Student: A lone tryptophan sits in a loop of this site, among acidic residues and hydrophobic helix faces. The target is an ankyrin repeat family protein from Amygdaloideae.

Target sequence: MATDLEDEHIVEELVQLMSEEDLELKDNEGWTALALAAQRGNIKMVECMVRKSKKILSIPTEEENMTPILHASINEHWDVVDYLYSVTPLQDLMPEKGPYGATLLRNFIIGMKFGSLPSKI

Starting minibinder: SIRELARLALEIARELVSGRLSPEEAEEILDDIEEAAEESEDEEVDEEEVEELDFVIRIVQLLVKRRQ

Modelled complex:
């Protein structure tokens, strides 16, 4: 029995079924699958979705107007933040729809410098 | 168990994407899965497992919505 593959394997298989267009969909609360995975800190889900589509990196949630990397940073999922930072175009890290870029920078400083400076360089 | 319900939701997604299950049928089964999840939560379940099942259900609901 392969019960040790439960959540990550199940979600990976689910993402494999999704088209790029499915990944761009927002639920009734305005969230994409990537934003949900980023908020929850599931790095494997995040990597799986991003391998399938890069466009989803820049789709913000409707009410919060926050992209997936900002959701991860607010929830202090630093492994997800590091990954998304490495693959998100610089223009999507800037405050194009408000000051979330400044919020992201502040959370980077708090999470990365106070806890791990300079081990992340 | 919660993990069995998550696996069932994945199977519903497979049947939906393949066209062997209509969006309406998938939605009905997802409702049954949610009801069963409430019964399983009375059995001392891991909060993390419940959150993961909810995530899976939300994603399958997106797939249903796209095909309606």
């Amino acid at each position: 029995m392969a019960t040790d593959l439960e959540d990550e394997h199940i979600v990976e298989e689910l993402v494999q079924l999704m088209s790029e267009e499915d990944l761009e969909l927002k639920d009734n609360e305005g969230w994409t699958a990537l934003a949900l995975a980023a908020q929850r800190g599931n790095i494997k889900m995040v990597e799986c979705m991003v391998r399938k589509s890069k466009k989803i990196l820049s789709i913000p949630t409707e009410e919060e107007n926050m992209t997936p990397i900002l959701h991860a940073s607010i929830n202090e999922h630093w492994d997800v933040v590091d990954y998304l930072y490495s693959v998100t175009p610089l223009q999507d890290l800037m405050p194009e729809k408000g000051p979330y870029g400044a919020t992201l920078l502040r959370n980077f400083i708090i999470g990365m410098k106070f806890g791990s400076l300079p081990s992340k360089i | 168990s919660i993990r069995e319900l998550a696996r069932l939701a994945l199977e519903i997604a497979r049947e939906l994407v393949s066209g062997r299950l209509s969006p309406e049928e998938a939605e009905e089964i997802l409702d049954d899965i949610e009801e069963a999840a409430e019964e399983s939560e009375d059995e001392e379940v891991d909060e993390e497992e419940v959150e993961e099942l909810d995530f899976v259900i939300r994603i399958v609901q997106l797939l249903v919505k796209r095909r309606q």

How do they meet?

Tutor: All structures and binding effects here are computed predictions, not experimental results. Binder helix 1 lies against target Asp7 to Leu17, while helix 3 crosses target Leu14, Met18 and Leu36 and reaches Asp22.

Student: What do E52L and L63M do? Binder Glu52 grazes target Asp7, and binder Leu63 rests on target Asp22.

Tutor: Together they are predicted to stabilize the complex, and this mutant becomes the working design. Leu52 packs against target Asp7, while Met63 adds target Leu17 and Met18. Less charge repulsion and more hydrophobic coverage could both contribute.

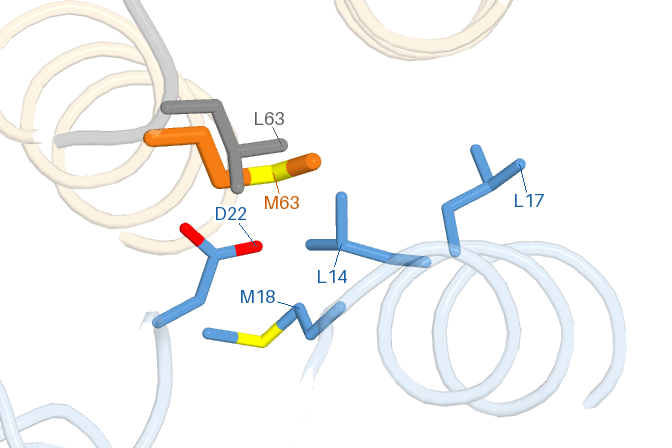
L63M beside target Leu17, Met18 and Asp22, with the old side chain gray, the new orange and target residues blue. These views use one predicted model apiece and draw its polar contacts as dashes; the text goes by what most predictions agree on, which may be fewer bonds.

Student: And L10I with R67Q? Binder Leu10 touches target Ile10, Glu13 and Leu14, and binder Arg67 forms a salt bridge with target Asp22.

Tutor: This pair is predicted to destabilize the complex greatly. The isoleucine loses target Glu13, and the glutamine has no lasting partner. Altered packing, the missing bridge or both may be responsible.

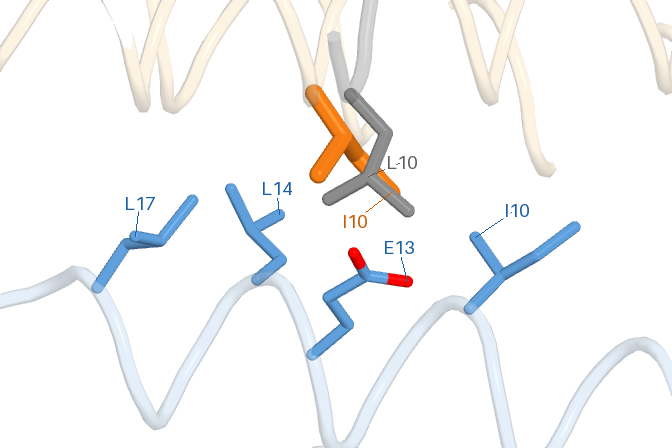
L10I beside target Ile10, Glu13 and Leu14.

Student: What about V60P and R66I? Binder Val60 brushes target Leu14, while binder Arg66 bridges to target Asp22 and lies along Glu21 and Leu25.

Tutor: Strong destabilization is predicted. Pro60 contacts target Leu14, and Ile66 keeps some packing without the bridge. Bridges to target Arg40 and Glu29 also disappear, perhaps because proline distorts helix 3.

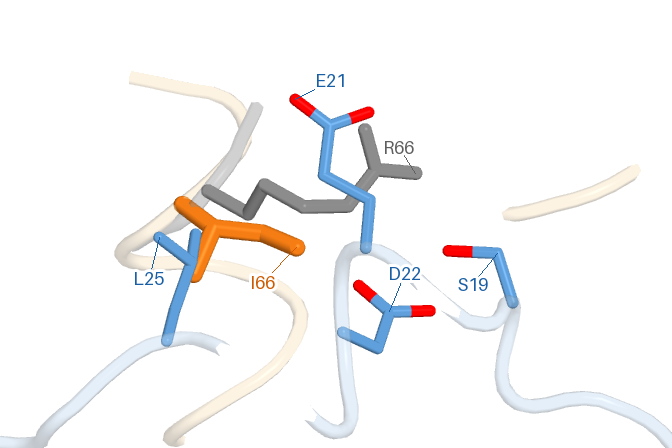
R66I near target Glu21, Asp22 and Leu25.

Student: How do R14K and L52G fare? Binder Arg14 pairs with target Glu13 and touches Leu17; binder Leu52 meets target Asp7.

Tutor: They are predicted to destabilize the complex. Lys14 preserves both contacts, whereas Gly52 holds none. Glycine, which removes packing and favors helices poorly, is the likelier cause.

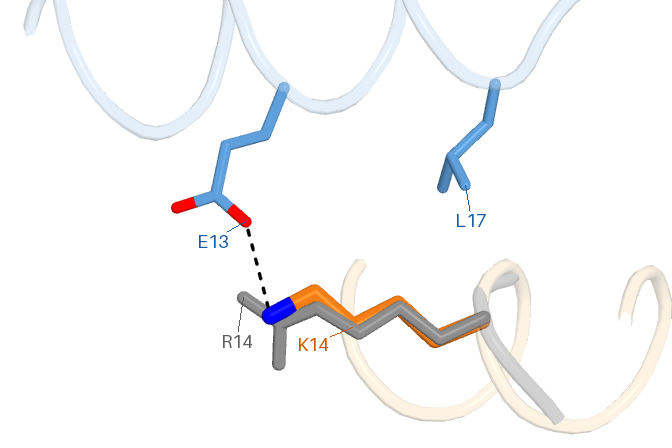
R14K beside target Glu13 and Leu17.

Student: M63V with R67L changes the methionine on target Leu17, Met18 and Asp22, and the arginine paired with Asp22. What follows?

Tutor: The prediction is a less stable complex. Val63 only skims target Met18 and Asp22, and Leu67 makes no steady contact. Valine is probably too short, and leucine cannot replace the charge.

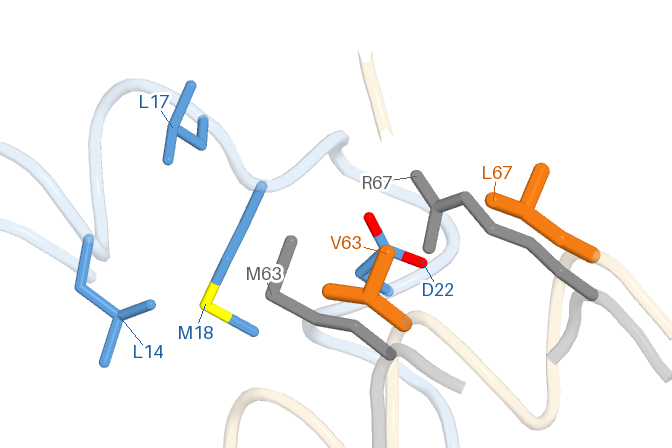
M63V and R67L near target Leu17, Met18 and Asp22.

Student: What of L52F and K65M? Binder Leu52 touches target Asp7, while binder Lys65 touches target Leu25 and hydrogen-bonds to Asn28 and the Lys26 backbone.

Tutor: Predicted stability is about unchanged. Phe52 additionally reaches target Ile10 and Val11, while Met65 trades hydrogen bonds for packing against target Asp27 and Asn28. Gains and losses may cancel.

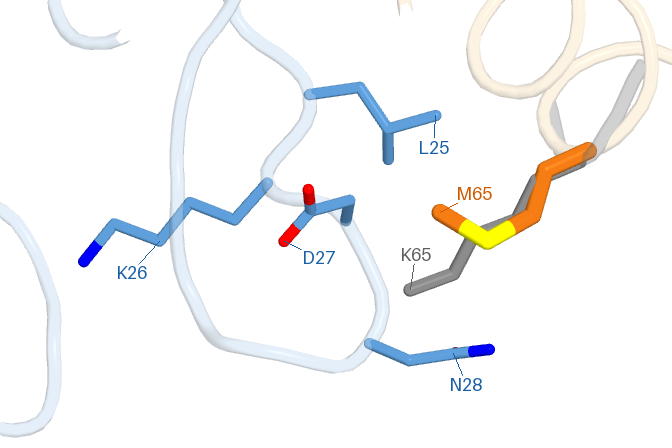
K65M along target Leu25, Lys26, Asp27 and Asn28.

Student: And R14E with R58K? Binder Arg14 bridges to target Glu13, and binder Arg58 to target Asp27 and Glu29.

Tutor: They are predicted to leave the complex about as stable. Those bridges vanish, leaving Glu14 near target Glu13 and Lys58 near target Arg40, both like-charge pairings. The contacts do not explain this tolerance.

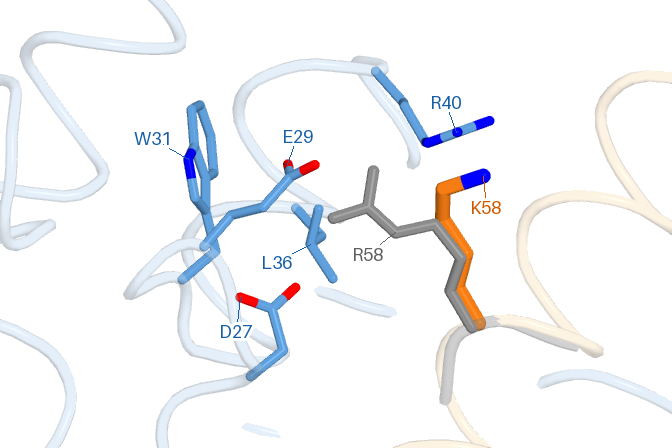
R58K near target Asp27, Glu29, Trp31 and Arg40.

Student: What happens with A13I and L52I? Binder Ala13 lightly touches target Leu14 and Leu17, and binder Leu52 sits against target Asp7.

Tutor: This mutant is predicted to destabilize the complex severely. Ile13 meets target Leu17 and Ile52 retains target Asp7, but binder Val56 and Met63 lose target Leu14 and Leu17, respectively. Extra bulk at position 13 may displace neighboring side chains, though branching at 52 could also matter.

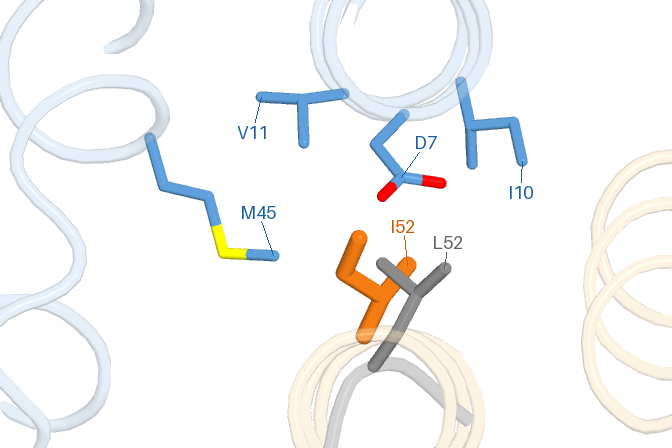
L52I near target Asp7, Ile10 and Val11.

Student: Suppose L10I and R66I come together, changing the leucine on target Ile10, Glu13 and Leu14 and the arginine bridging to target Asp22?

Tutor: The combination is predicted to destabilize the complex. Binder position 10 loses target Leu14, and Ile66 keeps its packing partners but no salt bridge. Either loss could account for it.

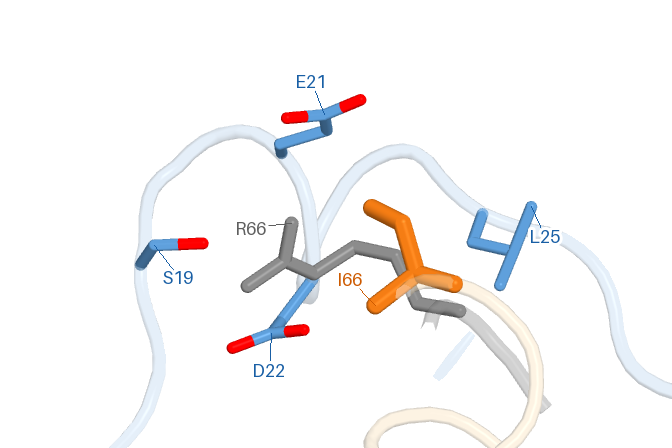
R66I beside target Glu21, Asp22 and Leu25.

Student: How about R3A and A13P? Binder Arg3 touches target Thr3 and pairs with Asp7; binder Ala13 grazes target Leu14 and Leu17.

Tutor: A large destabilization is predicted. Ala3 has no lasting contact, Pro13 meets target Leu14, and binder Leu10 leaves its usual partners for target Leu5. That rearrangement suggests proline disrupts helix 1.

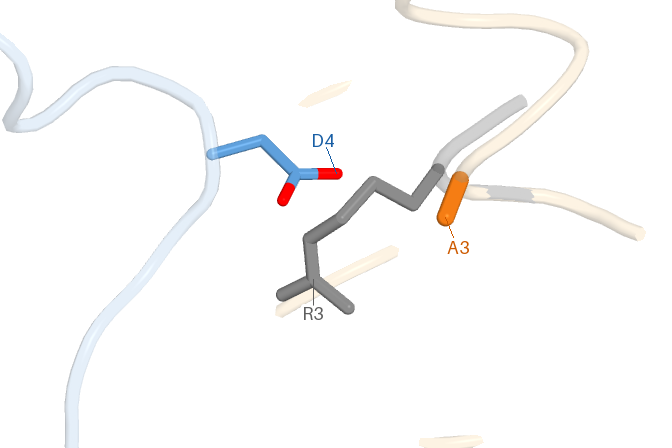
R3A near target Asp4, with the old binder laid onto the new pose.

Student: And L10R with L52K? These leucines cover target Ile10, Glu13 and Leu14, and target Asp7, respectively.

Tutor: They are predicted to destabilize the complex sharply. Arg10 gains a bridge to target Glu13 but loses Leu14, and Lys52 hardly reaches target Asp7. Complementary charge seems a poor replacement for hydrophobic packing here.

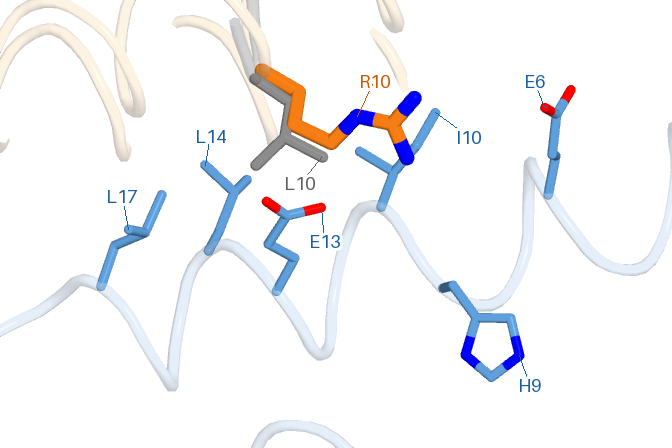
L10R among target Ile10, Glu13 and Leu14.

Student: What if L10Q alters that same helix 1 leucine, while R67H replaces an arginine paired with target Asp22?

Tutor: Predicted stability falls. Gln10 keeps target Ile10 and Leu14 but loses Glu13, and His67 finds no steady partner. A polar amide may suit this patch poorly, and the lost bridge may add to the cost.

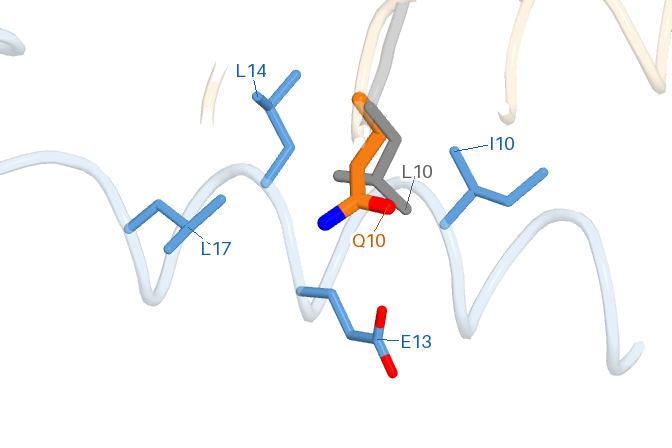
L10Q beside target Ile10, Glu13 and Leu14.

Student: What do D54N and F55L do? Binder Asp54 bridges to target Arg40, and binder Phe55 sits among target Leu36, Ala37, Arg40, Asn42 and Met45.

Tutor: They are predicted to stabilize the complex, and both join the working design. Asn54 only brushes target Arg40, Leu55 keeps the ring's partners, and binder Ile59 gains target Met45. Leucine may fit this hollow more comfortably, although neither substitution is tested alone.

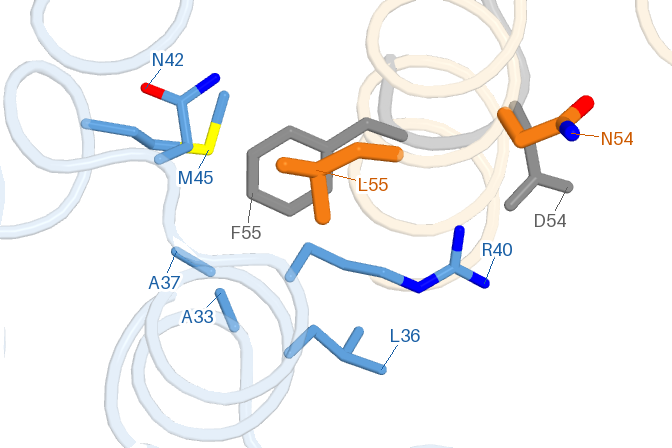
D54N and F55L near target Leu36, Ala37, Arg40 and Met45.

Student: And A6K with E48D? Binder Ala6 just reaches target Ile10, while binder Glu48 has no steady contact.

Tutor: Little change in stability is predicted. Lys6 bridges to target Asp7 as binder Arg3 loses that bridge, and Asp48 stays unengaged. One positive charge apparently stands in for another.

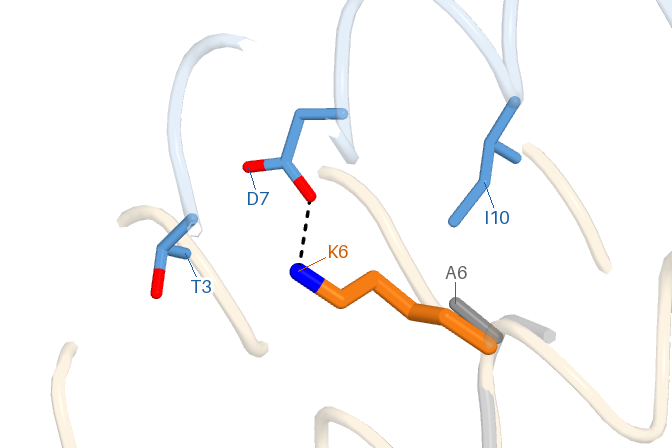
A6K near target Thr3, Asp7 and Ile10.

Student: What about R3Q and R66N? Binder Arg3 touches target Thr3 and Glu6 and pairs with Asp7. Binder Arg66 contacts target Ser19, Glu21 and Leu25 and pairs with Asp22.

Tutor: The complex is predicted to be similarly stable. Gln3 hydrogen-bonds to target Glu6, and Asn66 to target Asp22 while still touching Leu25. A polar bond, which isoleucine cannot offer, may suffice at position 66.

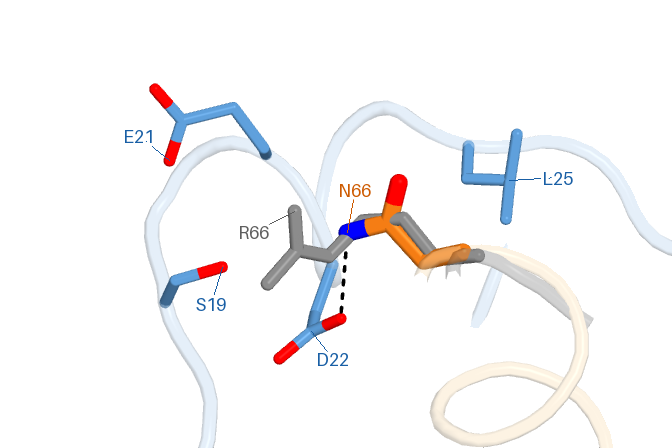
R66N beside target Ser19, Glu21, Asp22 and Leu25.

Student: And R3Q with E49Q? Binder Arg3 has its bridge to target Asp7, while binder Glu49 lacks a regular partner.

Tutor: The predicted effect is roughly neutral. Gln3 hydrogen-bonds to target Asp7 and touches Glu6, while Gln49 skims target Thr3. Position 3 appears not to need a charge.

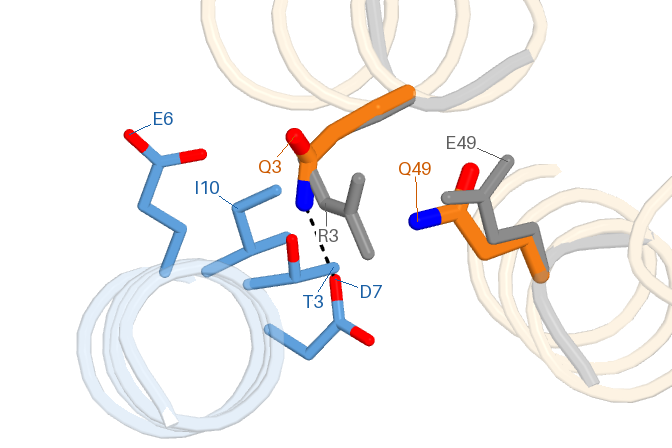
R3Q and E49Q near target Thr3, Glu6 and Asp7.

Student: Which design comes out best overall?

Tutor: The one carrying E52L, D54N, F55L and L63M. Its interface is confidently modelled, and its complex is predicted to be far more stable than the starting one.

Final sequence: SIRELARLALEIARELVSGRLSPEEAEEILDDIEEAAEESEDEEVDEEEVELLNLVIRIVQLMVKRRQ

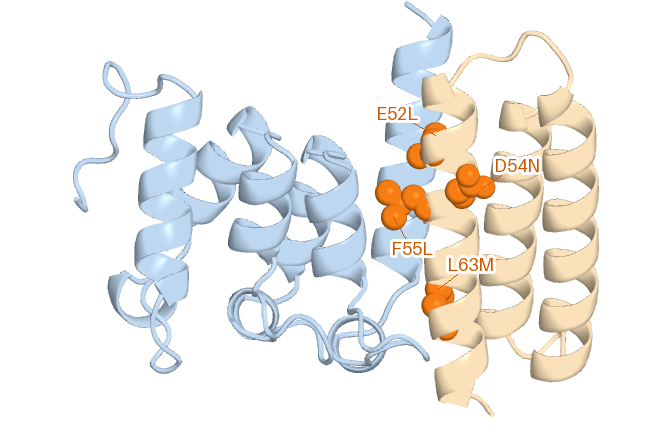
The final complex, with the target pale blue, the binder pale orange and side chains that differ from the start as orange spheres.

Student: So what does this target want from a binder?

Tutor: The predictions favor a hydrophobic center: binder Leu10 on target Ile10 and Leu14, binder Leu55 and Ile59 around target Met45, and a long side chain like Met63 reaching target Leu17 and Met18. Binder position 52 suits leucine and tolerates phenylalanine. Near target Asp22, they favor arginine at binder position 67 and a hydrogen-bond donor at 66, while the salt bridges from 3, 14, 54 and 58 look dispensable.

Because the substitutions come in pairs, these preferences remain inferences. The predictions argue against proline within the binder's helices, glycine, lysine or isoleucine at 52, polar residues or isoleucine at 10, extra bulk at 13, and a short side chain at 63.